User: A single tryptophan stands out among the tyrosines and arginines of this site on RimI, the ribosomal protein S18 acetylase from Microlunatus. I have a 63-residue minibinder aimed at it.

Target: MPDLTLARVTYADPDARTLTEEVQAYYREIYGGPDDSPLTEAELTPPTGLFLLARLDDEPVGMAGWRRIEPVDALGGTRPAEVRRMYTRPAARHRGVARALLHELERTATAYGADVMVLSTGGVQADAVAFYRACGYTDVPPFGHWAGSPGIVCLARRLTS

Starting binder: MKRNERYSPSARAFFRDLRKQPKFRNSTDEELFEIAKEMQKILKIVGFEAEFYGKLMERILNR

This is the structural model for those sequences.
């Protein structure tokens, strides 16, 4: 069985840029232009953020990060971190990569002082919503720029120190 | 034996949310389901973040 490893990397890491470009190339094809809501490397850098790369053996197969955000109404937490850029390559899906990434994000966000992890997604993505709910996430009031988007789902999990 | 439910509870929730928008107030379930399928296909490739969802929904609302 290939070994799954997680490494803290910068958002500029060459393998992270390769995975990011896969997503951005498709974004450009679909939307006809650049993603005009860029996520900066500073946002995904300790102590207020972190970025992870997942490899099966030496092959990059996934990535995810967290960033600290301003407080939102989420399970009584006052120091939220938000999951960002969760992505796994299709060939590596259903092999525990996303779960391993999420658990390490939770562990590291806790170590850096976050008390709740939050995320937003679309409810039509039933598999994604089911995944987070199976990982102990629960629905919270919509938050953020896209809170008013029809069908948005916001989820949270308290982080215990 | 039971009445055939054509769409899942989560699909019907999505239809309700979309029908709150003037553009879709009178759309059929079939039309809204096609939109849901389009969004699922695209979002599986691009990612699951609210940013991608929100931008895709804006395009759908404005076309």
């Amino acid at each position: 069985m290939p070994d799954l490893t997680l490494a803290r990397v910068t958002y500029a890491d060459p393998d992270a840029r390769t995975l990011t470009e896969e997503v951005q190339a498709y974004y450009r094809e679909i939307y006809g232009g650049p993603d005009d809501s860029p996520l900066t490397e500073a946002e995904l850098t300790p102590p207020t953020g972190l970025f992870l790369l997942a490899r099966l053996d030496d092959e990059p197969v996934g990535m995810a990060g967290w960033r600290r955000i301003e407080p939102v109404d989420a399970l009584g937490g006052t120091r939220p971190a938000e999951v960002r850029r969760m992505y796994t390559r299709p060939a590596a899906r259903h092999r525990g990569v996303a779960r391993a990434l999420l658990h390490e994000l939770e562990r590291t966000a806790t170590a850096y002082g976050a008390d709740v992890m939050v995320l937003s997604t679309g409810g039509v993505q039933a598999d994604a919503v089911a995944f987070y709910r199976a990982c102990g996430y629960t629905d919270v009031p919509p938050f953020g720029h896209w809170a008013g988007s029809p069908g948005i789902v916001c989820l949270a999990r308290r982080l215990t120190s | 034996m039971k009445r055939n439910e054509r769409y899942s509870p989560s699909a019907r929730a999505f239809f309700r949310d979309l029908r709150k928008q003037p553009k879709f107030r009178n759309s059929t379930d079939e039309e809204l389901f096609e939109i849901a399928k389009e969004m699922q296909k695209i979002l599986k490739i691009v990612g699951f973040e609210a940013e991608f969802y929100g931008k895709l929904m804006e395009r759908i609302l404005n076309r």

Expert: That is the target's Trp146. Every structure and binding change here is a computed prediction, with nothing measured. Each mutant is built on the incumbent, the best binder so far, and compared with it.

User: How would D17I/E58F change the interaction with the target?

Expert: It is predicted to weaken it, so the starting binder stays. In the binder's first helix, Ile17 meets target Pro150 and Gly151 just as Asp17 does. In the third helix, Glu58 rests against target Trp146, whereas Phe58 hardly reaches it. The added hydrophobic surface seems to find little new to cover.

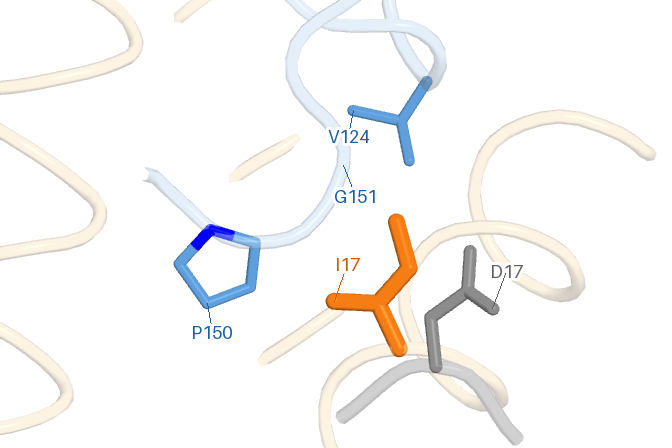
D17I near target Val124, Pro150 and Gly151, with the old binder laid onto the new pose, the old side chain gray, the new one orange and target residues blue. Throughout, dashed lines are the polar contacts of just the one model drawn; the discussion ignores those that don't recur across predictions.

User: E49G/M57I: keep or toss, binding-wise?

Expert: Toss; predicted binding worsens. Glu49, in the loop between the binder's second and third helices, forms salt bridges with target Arg84 and Arg85 and a hydrogen bond to the Arg85 backbone. Glycine gives all that up. Ile57 keeps methionine's contact with target Pro150, so the lost acid is the likelier cause.

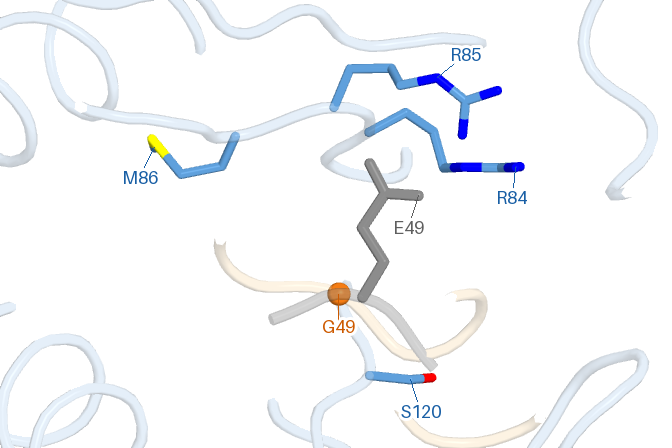
E49G with target Arg84, Arg85, Met86 and Ser120.

User: Is F14Y/R59K a gain-of-affinity pair?

Expert: No, predicted affinity falls sharply. In the incumbent, Phe14 lies against target Val124, and Arg59 touches target Tyr31 and hydrogen-bonds to its backbone. Both swaps look conservative, but the mutant has no reliable modelled placement, so contacts cannot say which does the damage.

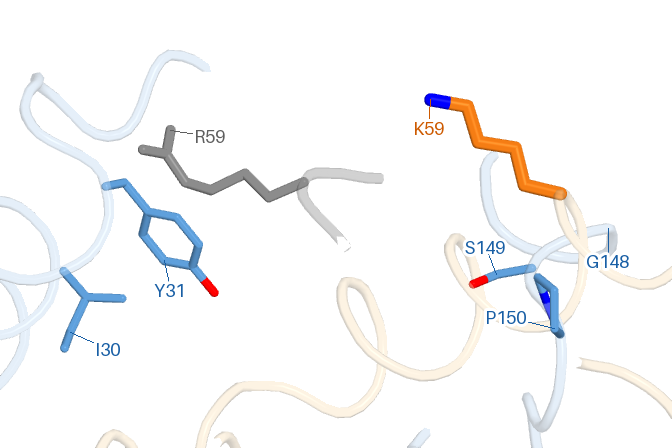
R59K laid onto the earlier design's pose, with target Ile30, Tyr31 and Pro150.

User: What would I42V/E49D do to the interaction?

Expert: It is expected to strengthen it, and this becomes the incumbent. Val42, in the second helix, retains target Ile30 and adds Tyr26. Asp49 preserves the salt bridges and backbone hydrogen bond, while binder Phe48 gains a backbone hydrogen bond with target Met86. The shorter acid may draw the loop closer, though neither mutation is tested alone.

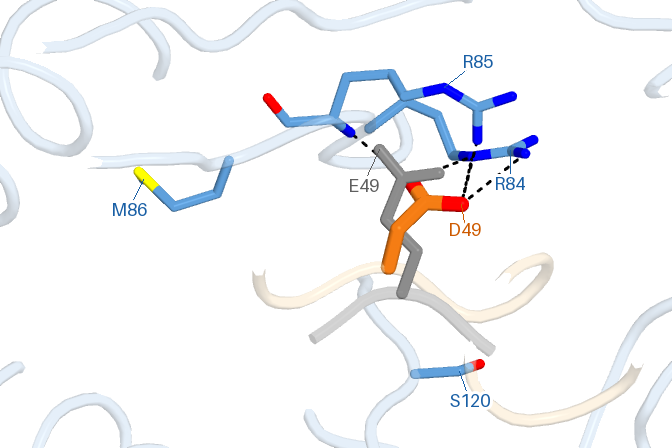
E49D beside target Arg84, Arg85, Met86 and Ser120.

User: Keep or toss F52Y?

Expert: Keep; modelled binding improves, making it the incumbent. Phe52, in the third helix, sits among target Val23, Tyr27 and Arg85. Tyrosine holds on to Val23 and Arg85 and adds a hydrogen bond to target Gln24, so its hydroxyl plausibly satisfies a polar edge of the pocket. Binder Glu51 also gains a salt bridge with Arg85.

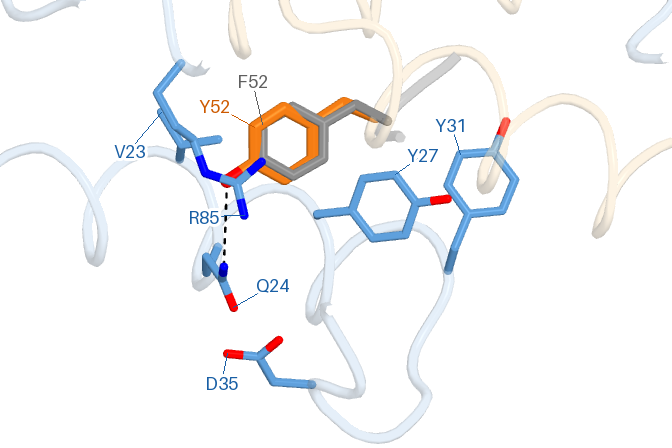
F52Y among target Val23, Gln24, Tyr27 and Arg85.

User: Does V46M/K55R gain affinity?

Expert: No, predicted affinity is about the same, and the incumbent stands. Met46 extends valine's contacts with target Val23 and Tyr26 to Tyr27 and Tyr31. Arg55, like lysine, engages target Tyr27 and Trp146, and also reaches Tyr31. Losses elsewhere may offset this, including the hydrogen bond from binder Glu38 to Tyr31.

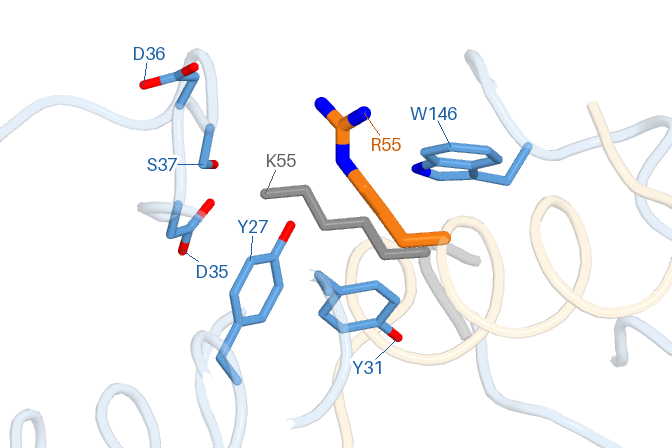
K55R with target Tyr27, Tyr31, Asp36 and Trp146.

User: How would R59H change the interaction?

Expert: It likely wouldn't, by the prediction, so Arg59 stays. Near the end of the third helix, histidine still leans on target Tyr31 but drops arginine's hydrogen bonds to target Tyr27 and the Gly32 backbone. Those bonds appear to contribute little.

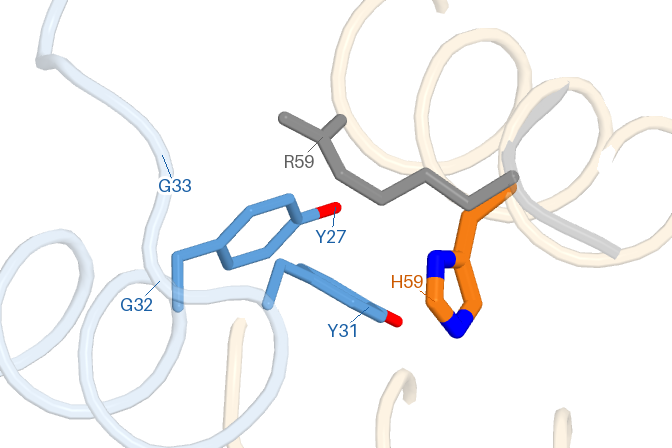
R59H near target Tyr27, Tyr31 and Gly32.

User: I45P: keep or toss?

Expert: Toss; computed binding is far worse. Both side chains touch target Tyr26 from the end of the second helix, but binder Gln40 loses its hydrogen bond to the target's Val124 backbone, and binder Gln21 leaves target Pro150. Proline lacks an amide hydrogen and may disturb the helix in this design, though the local contact shows no problem.

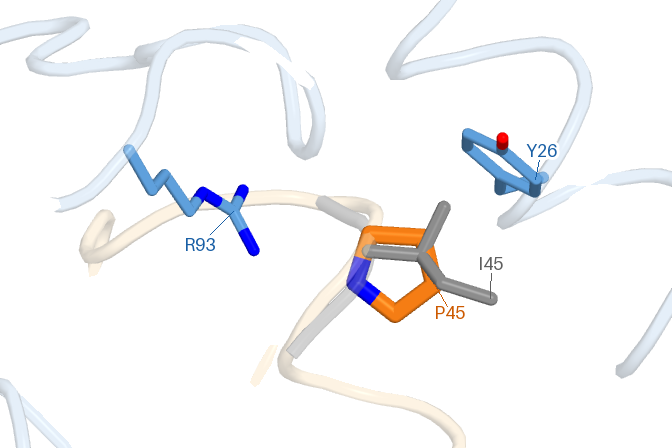
I45P with target Tyr26 and Arg93.

User: Is I45F/E51K a gain in affinity?

Expert: No, the prediction is a large loss, with no dependable bound arrangement. Ile45 ordinarily meets target Tyr26, while Glu51 hydrogen-bonds to target Ser37 and pairs with Arg84 and Arg85. Lysine there could be repelled by the arginines, but the bulkier Phe45 might also be responsible.

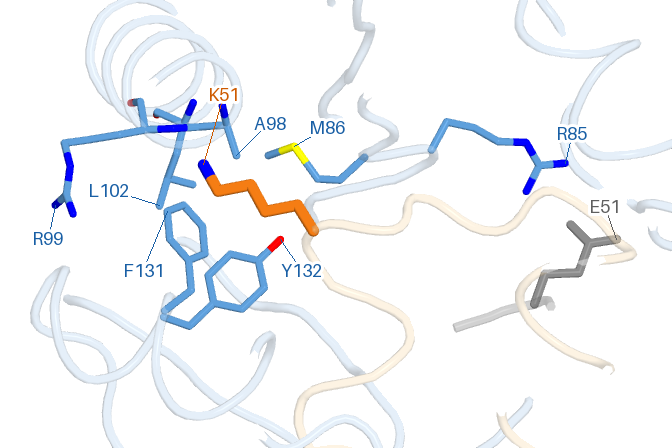
E51K laid onto the earlier design's pose, with target Arg85, Met86, Phe131 and Tyr132.

User: How would K44A/Y53F affect binding?

Expert: It is predicted to weaken it, so both are dropped. Ala44 keeps lysine's backbone hydrogen bond to target Arg93. Phe53 occupies tyrosine's place among target Gly122, Pro150, Gly151 and Ile152, but cannot hydrogen-bond to the Pro150 backbone. The missing hydroxyl is the most evident suspect, though it isn't isolated.

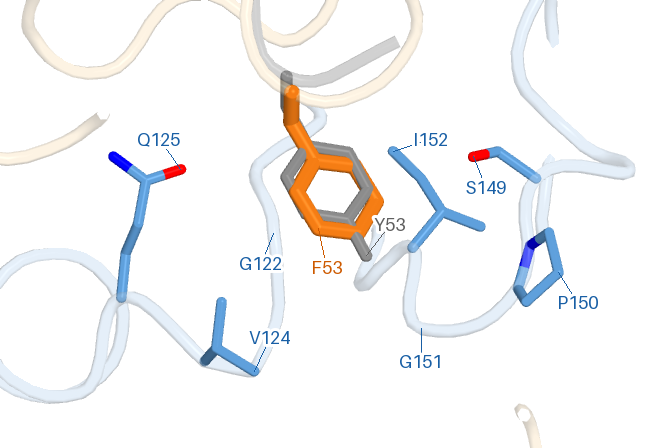
Y53F among target Gly122, Pro150, Gly151 and Ile152.

User: D49E/Y52H: keep or toss?

Expert: Toss; predicted binding is much worse, and the mutant cannot be placed with confidence. It alters both the acid paired with target Arg84 and Arg85 and the ring touching target Val23 and Gln24. Glutamate is compatible with the starting complex, so I suspect the smaller, more polar histidine, or the combination.

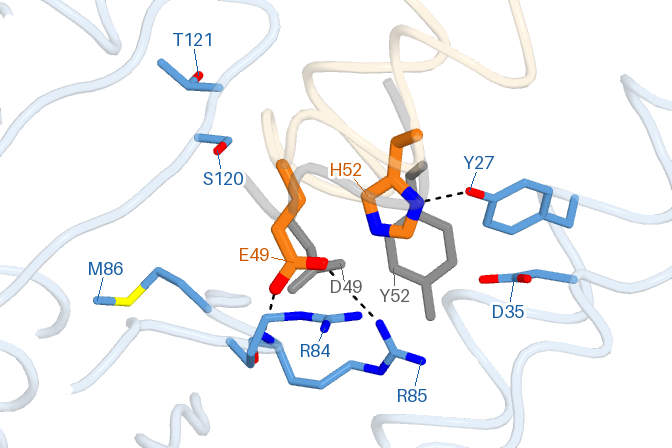
D49E/Y52H with target Tyr27, Asp35, Arg84 and Arg85.

User: Does A36M/V42I raise affinity?

Expert: Yes, predicted affinity improves, and this is the new incumbent. Ala36, in the second helix, scarcely reaches target Val124, while the longer methionine settles against it. Ile42 restores the original residue, keeping target Tyr26 and trading Tyr31 for Ile30. Each of valine and isoleucine appears in an improved mutant, so the new methionine contact is the more tempting explanation, though unproven.

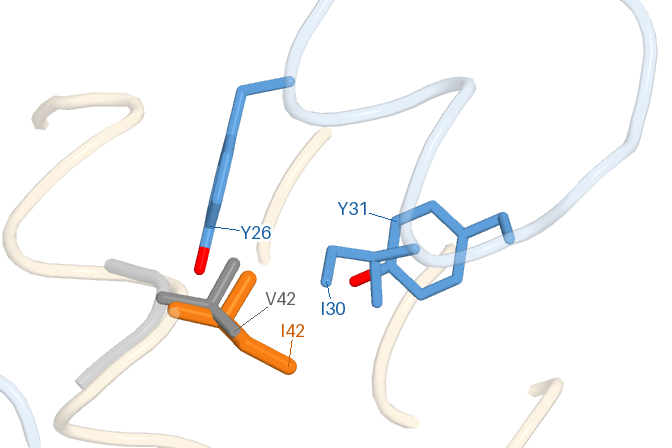
V42I beside target Tyr26, Ile30 and Tyr31.

User: How would I45P/R59H change the interaction now?

Expert: Little change is predicted, and the incumbent stays. Pro45 still touches target Tyr26, and His59 keeps target Tyr31 without arginine's hydrogen bond to its backbone. The earlier proline penalty does not recur. It may depend on the surrounding sequence, but the contacts don't explain the difference.

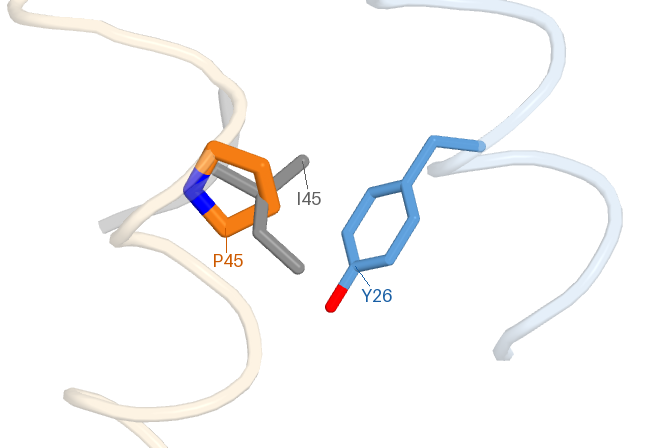
I45P next to target Tyr26.

User: A13Q/R59H: keep or toss?

Expert: Either; modelled binding is essentially unaffected, so neither is carried forward. Position 13, in the first helix, makes no lasting target contact as alanine or glutamine. His59 again gives up the backbone hydrogen bond while staying against target Tyr31.

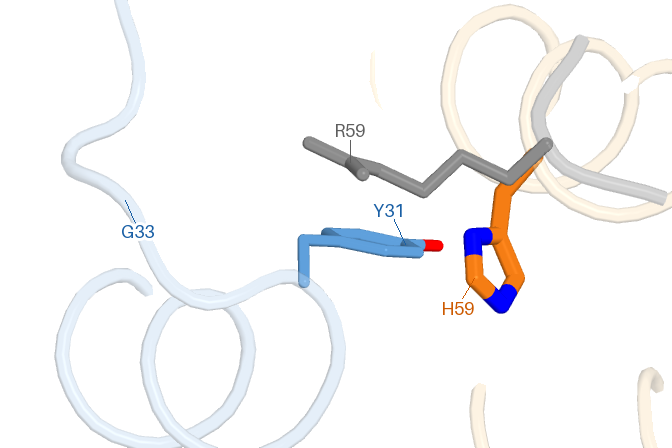
R59H with target Tyr31 and Gly33.

User: Is E5K/R59H a gain-of-affinity combination?

Expert: No, computed affinity is about level, leaving the incumbent in place. The charge reversal falls in the binder's opening loop, where neither residue consistently meets the target. His59 touches target Tyr31 as before, again suggesting that arginine's hydrogen bond is dispensable.

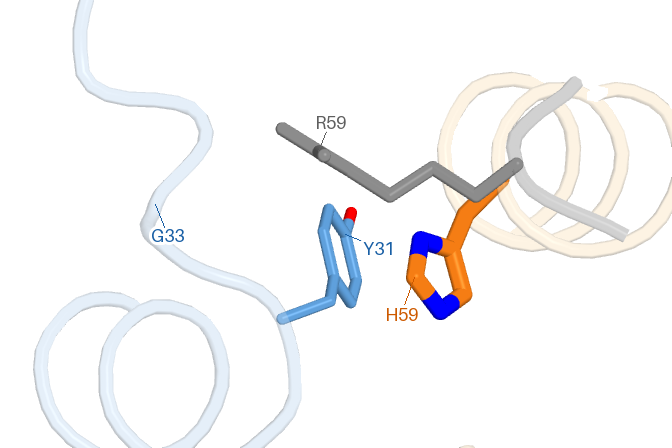
R59H near target Tyr31 and Gly33.

User: What would Y52V do to the interaction?

Expert: It is predicted to weaken it greatly, so Tyr52 stays. In this incumbent, tyrosine nestles against target Val23, Tyr27 and Arg85, hydrogen-bonding to Gln24 and Arg85. Valine merely grazes target Tyr31, and binder Glu51 loses its salt bridge to Arg85. A short, branched side chain apparently leaves the pocket unfilled.

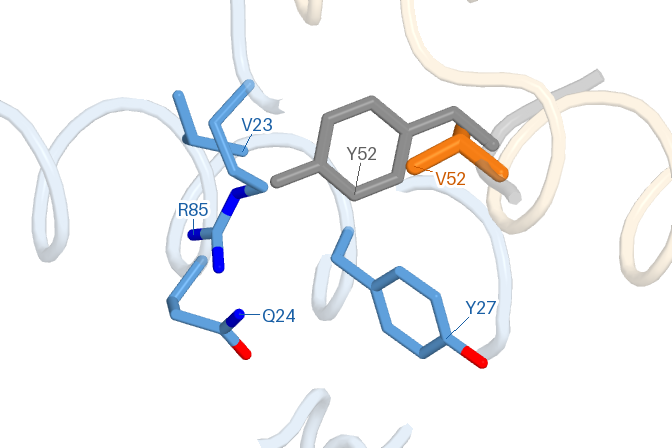
Y52V with target Val23, Gln24, Tyr27 and Arg85.

User: G47I/K55A: keep or toss?

Expert: Toss; expected binding worsens. Ile47, in the binder's central loop, reaches target Val23, Arg85 and Tyr87 but loses glycine's backbone hydrogen bond to target Gln125. Ala55 gives up lysine's salt bridges with target Asp35 and Asp36, its Tyr27 contact and most of its hold on Trp146. A crowded loop or the lost charge could each account for it.

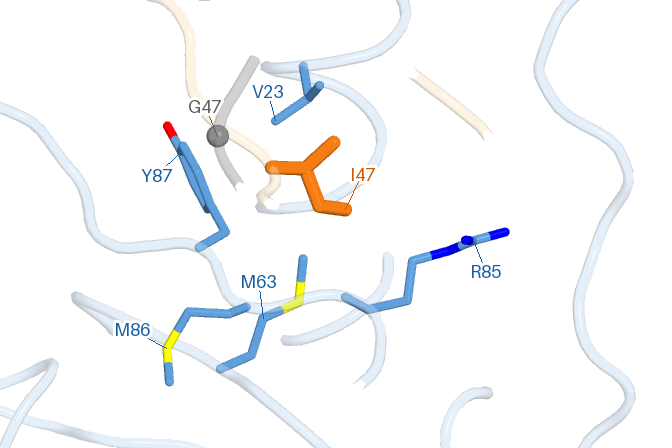
G47I among target Val23, Arg85, Met86 and Tyr87.

User: Does L43E/K55T gain affinity?

Expert: No, it reduces predicted affinity and is discarded. Glu43 keeps leucine's contact with target Gln125 and hydrogen-bonds to the backbone of Asp127 and Ala128, but puts a negative charge beside Asp127. Thr55 hydrogen-bonds to target Tyr27 and touches Trp146, yet forfeits the salt bridges to Asp35 and Asp36. The poorer charge matching may outweigh the new bonds.

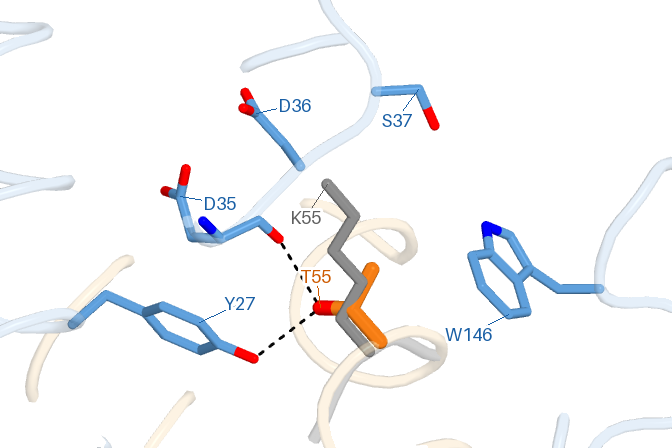
K55T with target Tyr27, Asp35, Asp36 and Trp146.

User: Which design comes out best, and what does this target want?

Expert: The best carries A36M/E49D/F52Y, with position 42 back at isoleucine. It is predicted to bind far better than the start, with a confidently modelled interface.

Final binder: MKRNERYSPSARAFFRDLRKQPKFRNSTDEELFEIMKEMQKILKIVGFDAEYYGKLMERILNR

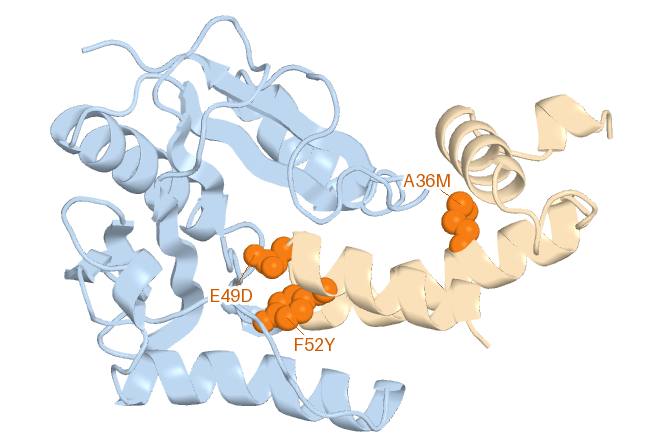
The whole final complex, with the target pale blue, the binder pale orange and side chains that differ from the start as orange spheres.

The predictions favor an interface centered on the binder's central loop and third helix. The clearest preference is Tyr52, whose ring fills the space by target Val23, Tyr27 and Arg85 while its hydroxyl reaches Gln24.

Paired mutations give more tentative support to the rest. They favor acids at binder positions 49 and 51 facing target Arg84 and Arg85, with aspartate at 49, and a positive residue at 55 facing target Asp35 and Asp36. They also favor Tyr53 bonding to the target's Pro150 backbone, and glycine at 47. Hydrophobic side chains suit the flanks, with binder Phe14 and Met36 against target Val124, and positions 42, 45 and 46 along target Tyr26. Position 59 accepts histidine, and the changes tried at 5 and 13 appear immaterial.

The predictions argue against shrinking the ring at 52 and, less firmly, against removing those paired charges or placing an acid beside target Asp127. Proline at 45 is a risk, costly in one background and tolerated in another.